# Nanobody variants against mycoredoxin

The target is mycoredoxin from Mycobacteriales.

Target sequence: MTTPIDTPQTSEHVTIYATKWCPFCIRLVSALKVKGVPFEAWDVDKHEDLGEWVKSVNEGNRVVPTVLYSDGTHATNPSSDEVERKYEELAQS

Starting nanobody sequence: QLQLVESGGGLVQAGGSMRLSCAASRNIELYSVGWHRQAPGKQRELVAKIALDIREYADSVKGRFTISRDNTKNTVYLQMNSLKVEDTAVYYCAALDHLRDYTYWGQGTQVTVSS

Co-folded model of the target and the binder:
């Protein structure tokens, strides 16, 4: 029996796991800034534990961008519109 | 499956210029692409890297080499100026598919700089 990798603790409704050189990451971050969606981003080249979590939700591959939401759900390479809709759901109240 | 073919290598005099090409079998706009080189008896090293409009160079080539991309030709270039004998190496093109976490490599092209 193996212990599953714990979901990282987060401080924003939207957390982006990324690398510096990923074109998909660059486009997503830019679009969310233009939309005014609050987020934090982590470079998984510099944070091995976060990279291991990313692999655990992507069939063993470190696929970026991977987005973690404050309700514990996640999405792999979502569109900025998808992230915005999810943020608005999470931010209500 | 992505295929990469390098070309443009050869013999050049020190102080000279050369342009390498990395032709891809399909569109590579959303890949990060790097030029690496391996001199005899040395480890392969990153020389230059491009992703979208972001470029980075090894310190040993800054100011002399320029990486660029033509997406209409699915080709990445390395313009090498002020060549030195120390630039002699096999130059490889590499493209990282971030959605598959997988790197494709070309076969390499020889660059020889004579004094």
């Amino acid at each position: 029996m193996t212990t599953p990798i714990d979901t990282p603790q987060t401080s924003e409704h939207v957390t982006i796991y990324a690398t510096k050189w990923c074109p998909f990451c660059i486009r997503l971050v830019s679009a969310l800034k233009v939309k005014g969606v609050p987020f934090e981003a982590w470079d998984v080249d510099k944070h091995e534990d976060l990279g291991e979590w990313v692999k655990s939700v992507n069939e063993g591959n470190r696929v970026v961008p991977t987005v973690l939401y404050s309700d514990g759900t996640h999405a792999t390479n979502p569109s900025s519109d998808e992230v915005e809709r999810k943020y608005e759901e999470l931010a209500q109240s | 499956q992505l295929q990469l073919v390098e070309s443009g290598g050869g013999l050049v005099q020190a102080g000279g210029s050369m342009r390498l090409s990395c032709a891809a079998s399909r569109n590579i706009e959303l890949y990060s692409v790097g030029w690496h080189r391996q001199a005899p008896g040395k480890q392969r090293e990153l020389v230059a890297k491009i992703a979208l409009d972001i470029r980075e160079y090894a310190d040993s080539v800054k100011g002399r080499f320029t990486i660029s991309r033509d997406n209409t030709k699915n080709t990445v270039y390395l313009q090498m100026n002020s060549l030195k004998v120390e630039d002699t190496a096999v130059y490889y093109c590499a493209a990282l598919d971030h959605l598959r976490d997988y790197t494709y490599w070309g076969q390499g092209t020889q660059v020889t700089v004579s004094s």

All structures and outcomes here are computed predictions, not measurements, and real binding may differ.

## CDR1 and its neighbouring loops

Problem 1. Binder S32, in CDR1, rests against target W21. What does S32F do?

Solution. It is predicted to weaken binding greatly, and no reliable complex emerges. Although aromatic rings can stack, the space beside target W21 probably cannot hold a phenylalanine.

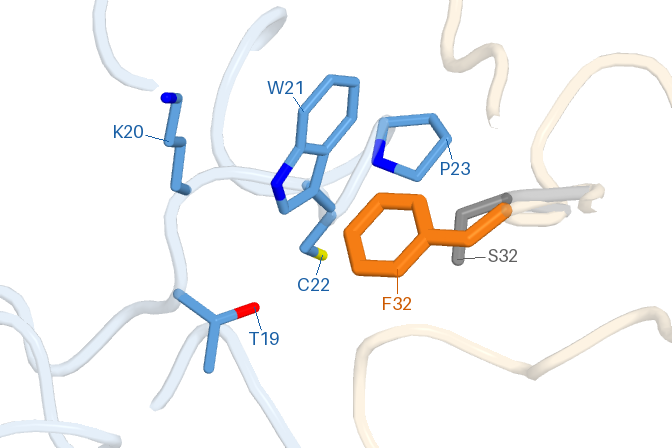
S32F overlaid on the parent pose near target W21, with the old side chain gray, the new one orange and target residues blue. These views use one predicted model apiece and draw its polar contacts as dashes; the description keeps to bonds found in a majority of the models.

Problem 2. Binder R100, in CDR3, only grazes target N61, while binder S32 meets target W21. How does S32F+R100E fare?

Solution. The predicted loss is again large, with the binder's placement uncertain. S32F alone suffices for such a loss, and the charge reversal does not rescue it.

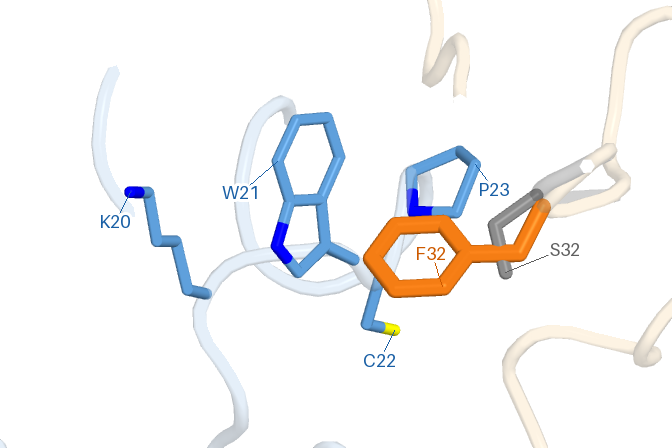
S32F from this candidate, overlaid on the parent pose near target K20, W21, C22 and P23.

Problem 3. In CDR3, H98 hydrogen-bonds to the backbone of target W21 and touches C22 and P23. Binder D101 lies against target R62 and hydrogen-bonds to its backbone. What follows from H98V+D101L?

Solution. The pair is predicted to be strongly deleterious, leaving no dependable pose. Neither new side chain can form hydrogen bonds, a plausible cause, though their effects are not separated.

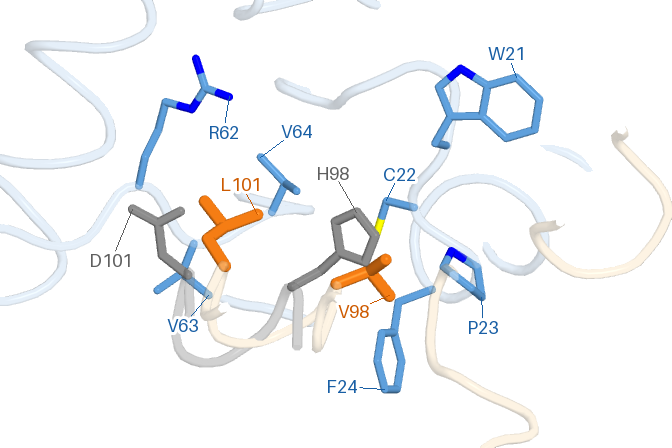
H98V+D101L overlaid on the parent pose near target W21, C22, P23 and R62.

Problem 4. Binder E29 forms a salt bridge with target R27, and A51, in CDR2, sits against target W21 and P23. What is expected of E29W+A51F?

Solution. It is predicted to impair binding, and the docking is unresolved. Losing the charge pair or crowding the alanine's site could be responsible.

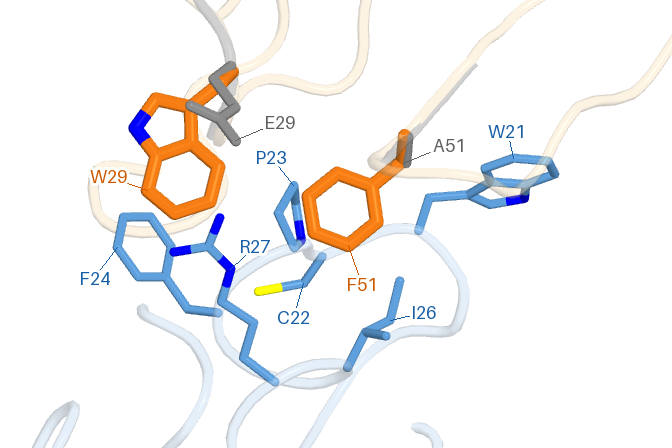
E29W+A51F overlaid on the parent pose near target W21, P23 and R27.

Problem 5. Binder E29 pairs with target R27, and L52, in CDR2, contacts P23 and I26 on the target's helix. How does E29Y+L52K compare with the parent sequence?

Solution. It brings a large predicted loss and no trustworthy pose. Removing a salt bridge and putting a charge on a nonpolar patch may both contribute.

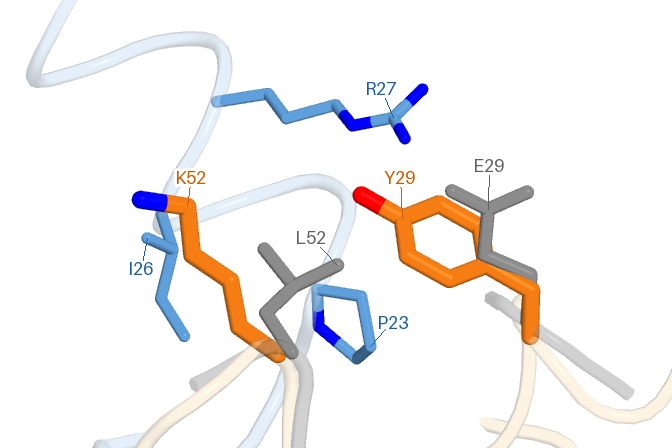
E29Y+L52K overlaid on the parent pose near target P23, I26 and R27.

## CDR3 and the target's loops

Problem 6. Binder H98 hydrogen-bonds to the backbone of target W21, beside C22 and P23. What does H98L do alone?

Solution. It is predicted to impair binding severely, and the nanobody cannot be placed reliably. Leucine has similar bulk but lacks histidine's flat ring and polar nitrogens, suggesting that filling this site is not enough.

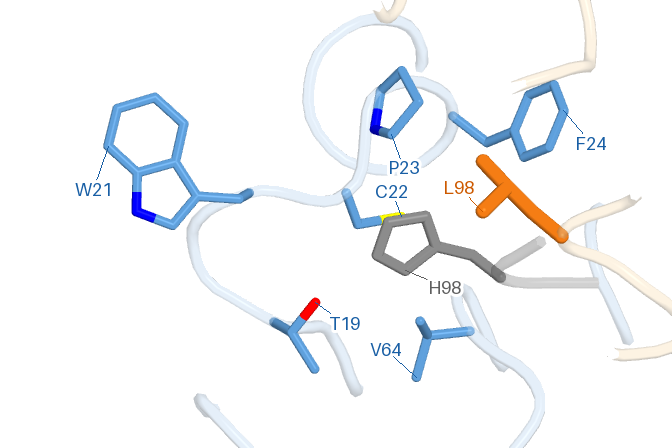
H98L near target W21, C22, P23 and V64.

Problem 7. Binder I54, in CDR2, touches target W21 and I26, while binder D101 bonds to the backbone of target R62. What happens with I54T+D101W?

Solution. A large predicted loss follows, without a settled pose. Threonine offers less nonpolar surface, and tryptophan replaces a small hydrogen-bond acceptor with a bulky ring. Either could matter.

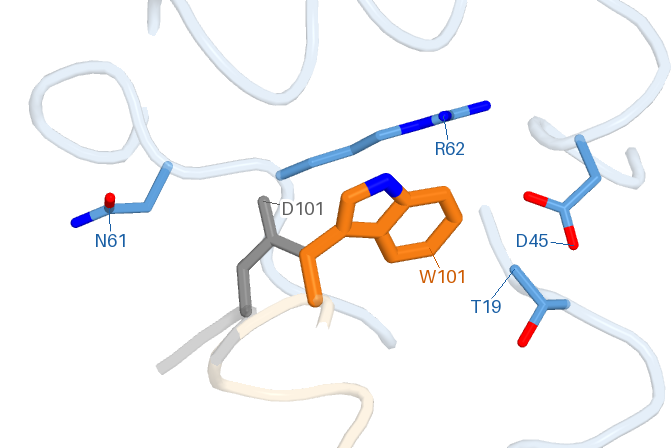
D101W near target T19, D45, N61 and R62.

Problem 8. Binder D101 reaches the backbone of target R62 with a short acidic side chain. What is the effect of D101E?

Solution. The replacement is predicted to weaken binding, and the complex becomes uncertain. The charge is unchanged, so glutamate's extra methylene may position the carboxylate less favorably.

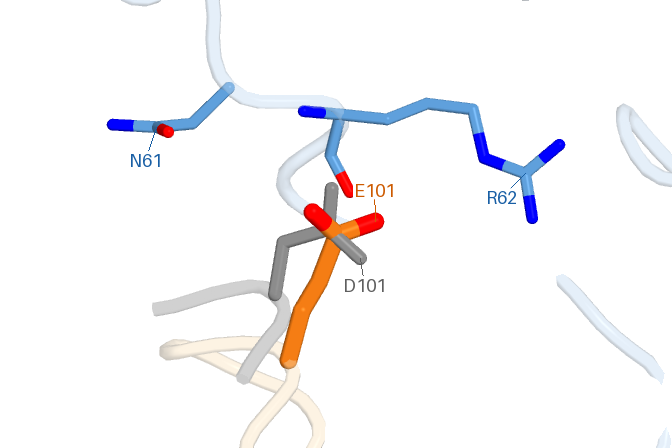
D101E beside target N61 and R62.

## CDR2 and the surface around target W21

Problem 9. The methyl group of binder A51 meets target W21 and P23. How does A51F fare alone?

Solution. It is predicted to be highly deleterious, with no credible docking, probably because the ring does not fit. E29W+A51F shows a smaller loss, a difference the contacts do not explain.

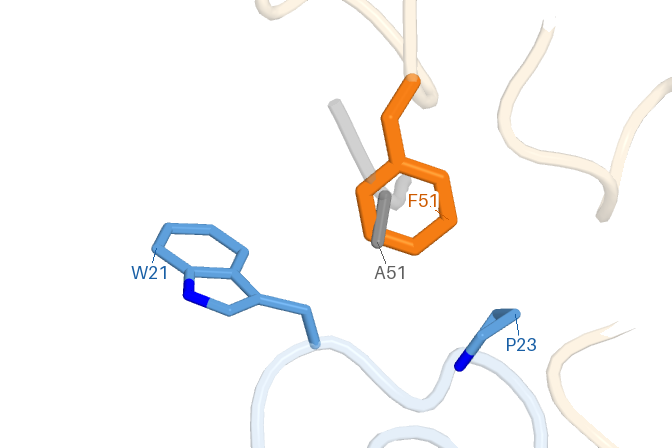
A51F beside target W21 and P23.

Problem 10. Binder K49 and E56 both lie against target W21, and E56 also forms a salt bridge with target K20. What does K49W+E56I do?

Solution. This candidate is predicted to weaken binding sharply, and its pose is undetermined. Tryptophan may crowd target W21, while isoleucine cannot keep the salt bridge.

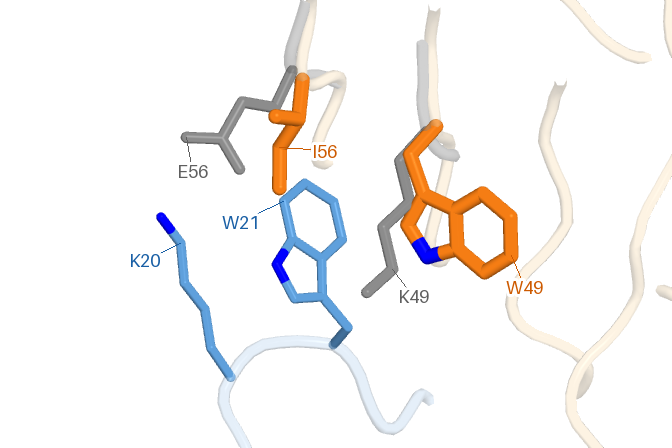
K49W+E56I overlaid on the parent pose near target K20 and W21.

Problem 11. Binder I54 contacts target W21 and I26. What comes of exchanging it for its isomer, in I54L?

Solution. The replacement is predicted to improve binding. L54 keeps the contact with target W21 and touches K20 instead of I26. Leucine branches farther from the backbone, which may let it settle more comfortably there. I54L is carried into the parent sequence.

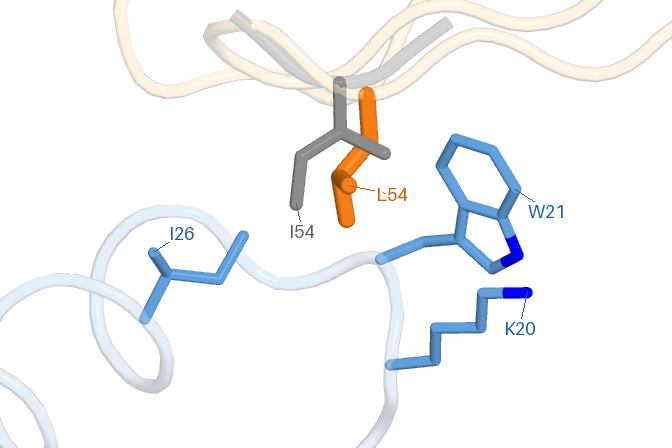
I54L among target K20, W21 and I26.

Problem 12. In the updated parent sequence, binder E56 touches target W21 but no longer pairs with K20. Binder H98 bonds to the backbone of target W21 and contacts C22. How does E56Y+H98V fare?

Solution. The predicted loss is large, and no clear pose forms. As with H98L, the missing histidine hydrogen bond is a likely factor, although tyrosine's share is unknown.

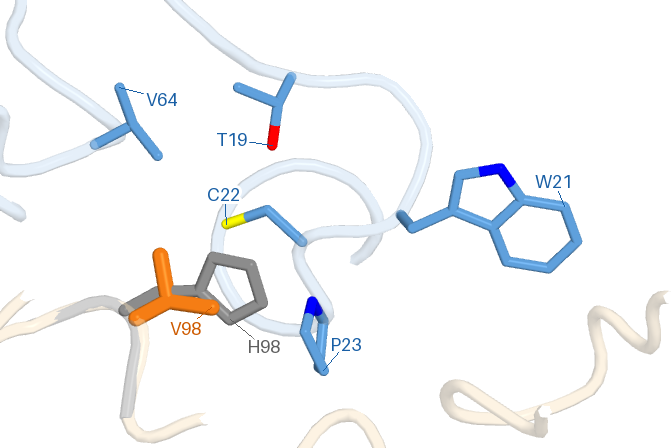
H98V near target W21, C22, P23 and V64.

## Contacts across the three CDRs

Problem 13. Binder H98 engages target C22 and the backbone of W21, while binder R100 brushes target N61. What is expected of H98D+R100V?

Solution. The pair is predicted to impair binding greatly, leaving the arrangement in doubt. Aspartate is polar but shorter than histidine and normally cannot donate a hydrogen bond, so polarity alone may not suffice. R100V could also contribute.

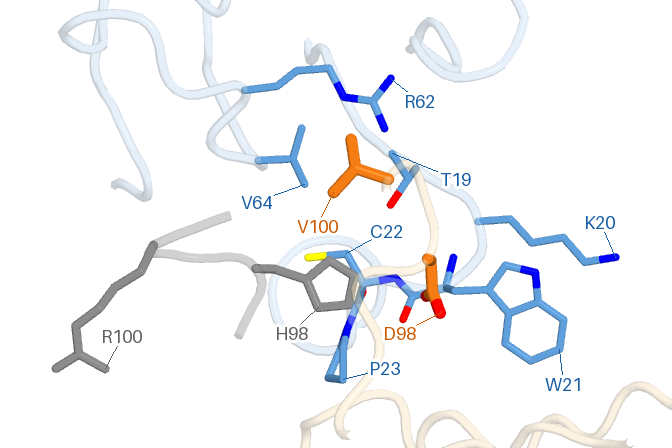
H98D+R100V overlaid on the parent pose near target W21, C22, R62 and V64.

Problem 14. Binder L30, in CDR1, leans on P23, F24 and R27 of the target's helix, and binder E56 touches target W21. What does L30D+E56D do?

Solution. It is predicted to strengthen binding. D30 gives up target P23, keeps F24 and gains a salt bridge with R27, while D56 still touches target W21. The new charge pair is a plausible reason, but neither replacement is tested alone. Both join I54L in the parent sequence.

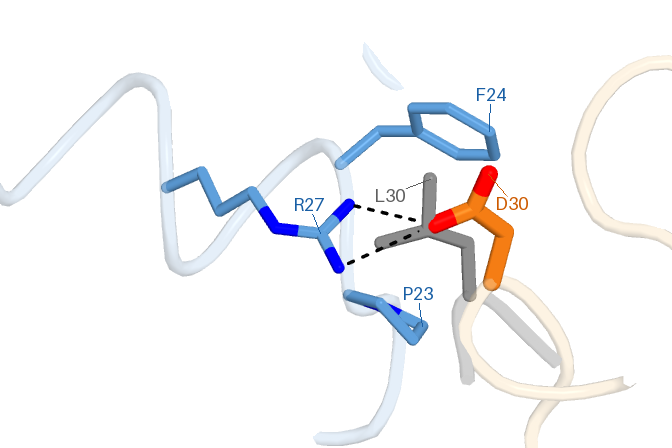
L30D beside target P23, F24 and R27.

Problem 15. Binder K49 lies against target W21. What is the effect of K49W alone?

Solution. It is predicted to be strongly deleterious, and no convincing complex results. Lysine's slender, flexible chain can lie along an aromatic ring, whereas a rigid tryptophan probably crowds it. This also fits the outcome of K49W+E56I.

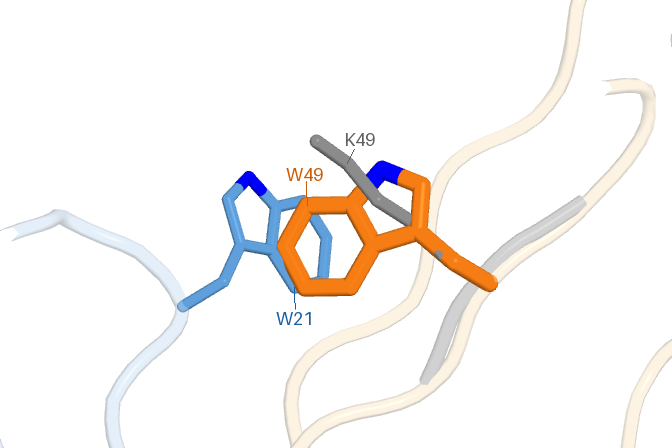
K49W overlaid on the parent pose beside target W21.

Problem 16. Binder D56 touches target W21. Binder D101 rests on target N61 and R62 and bonds to the latter's backbone. What happens when D56E+D101E lengthens both acids?

Solution. The result is a large predicted loss. E56 keeps target W21 and forms a salt bridge with K20. E101 retains the hydrogen bond but loses its packing against target N61 and R62. Elsewhere, binder E29 gains a backbone hydrogen bond to target R27, binder H98 trades packing on target V64 for P23, and binder A51 loses target P23.

The added polar contacts apparently do not offset the disturbed packing. D101E is unfavorable alone in an earlier parent sequence, so it probably contributes, though D56E may too.

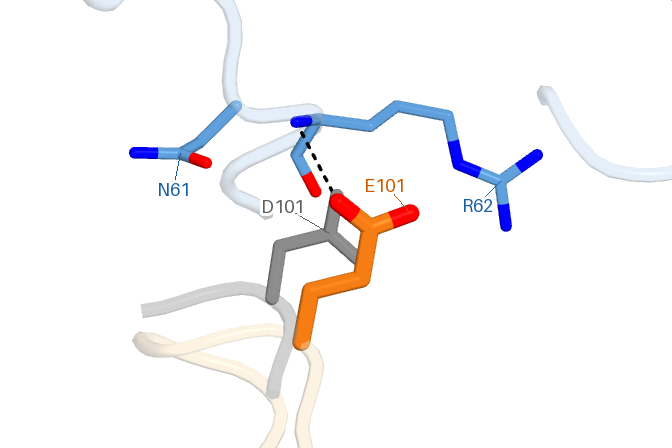
D101E from this candidate, beside target N61 and R62.

## The whole interface

The best design carries L30D+I54L+E56D, with a large predicted gain over the start and a confidently modelled interface.

Final sequence: QLQLVESGGGLVQAGGSMRLSCAASRNIEDYSVGWHRQAPGKQRELVAKIALDLRDYADSVKGRFTISRDNTKNTVYLQMNSLKVEDTAVYYCAALDHLRDYTYWGQGTQVTVSS

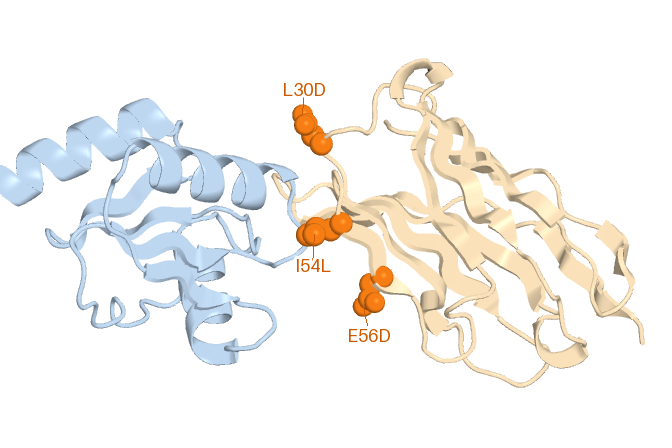
The final complex, with the target pale blue, the binder pale orange and side chains that differ from the start as orange spheres.

The predictions favor a binder that surrounds target W21 with modestly sized or flexible side chains: small S32 and A51, slender K49, leucine at 54 and, with less certainty, aspartate at 56. Along the target's helix, they favor nonpolar L52 against target P23, I26 and R27, and an acidic D30 that pairs with target R27. Binder L99 covers target F24 and N77, though no candidate tests it.

In CDR3, the predictions favor precisely shaped polar residues that reach the target's backbone. Binder H98 hydrogen-bonds to target W21, rests against C22 and V64, and makes a backbone-to-backbone bond with V64. Binder D101 fits against target N61 and R62 while bonding to the R62 backbone.

They argue against large aromatic rings at binder positions 32, 49 and 51, against replacing H98 and against lengthening D101. A positive charge at binder position 52 also looks risky, though that evidence comes only from a paired replacement.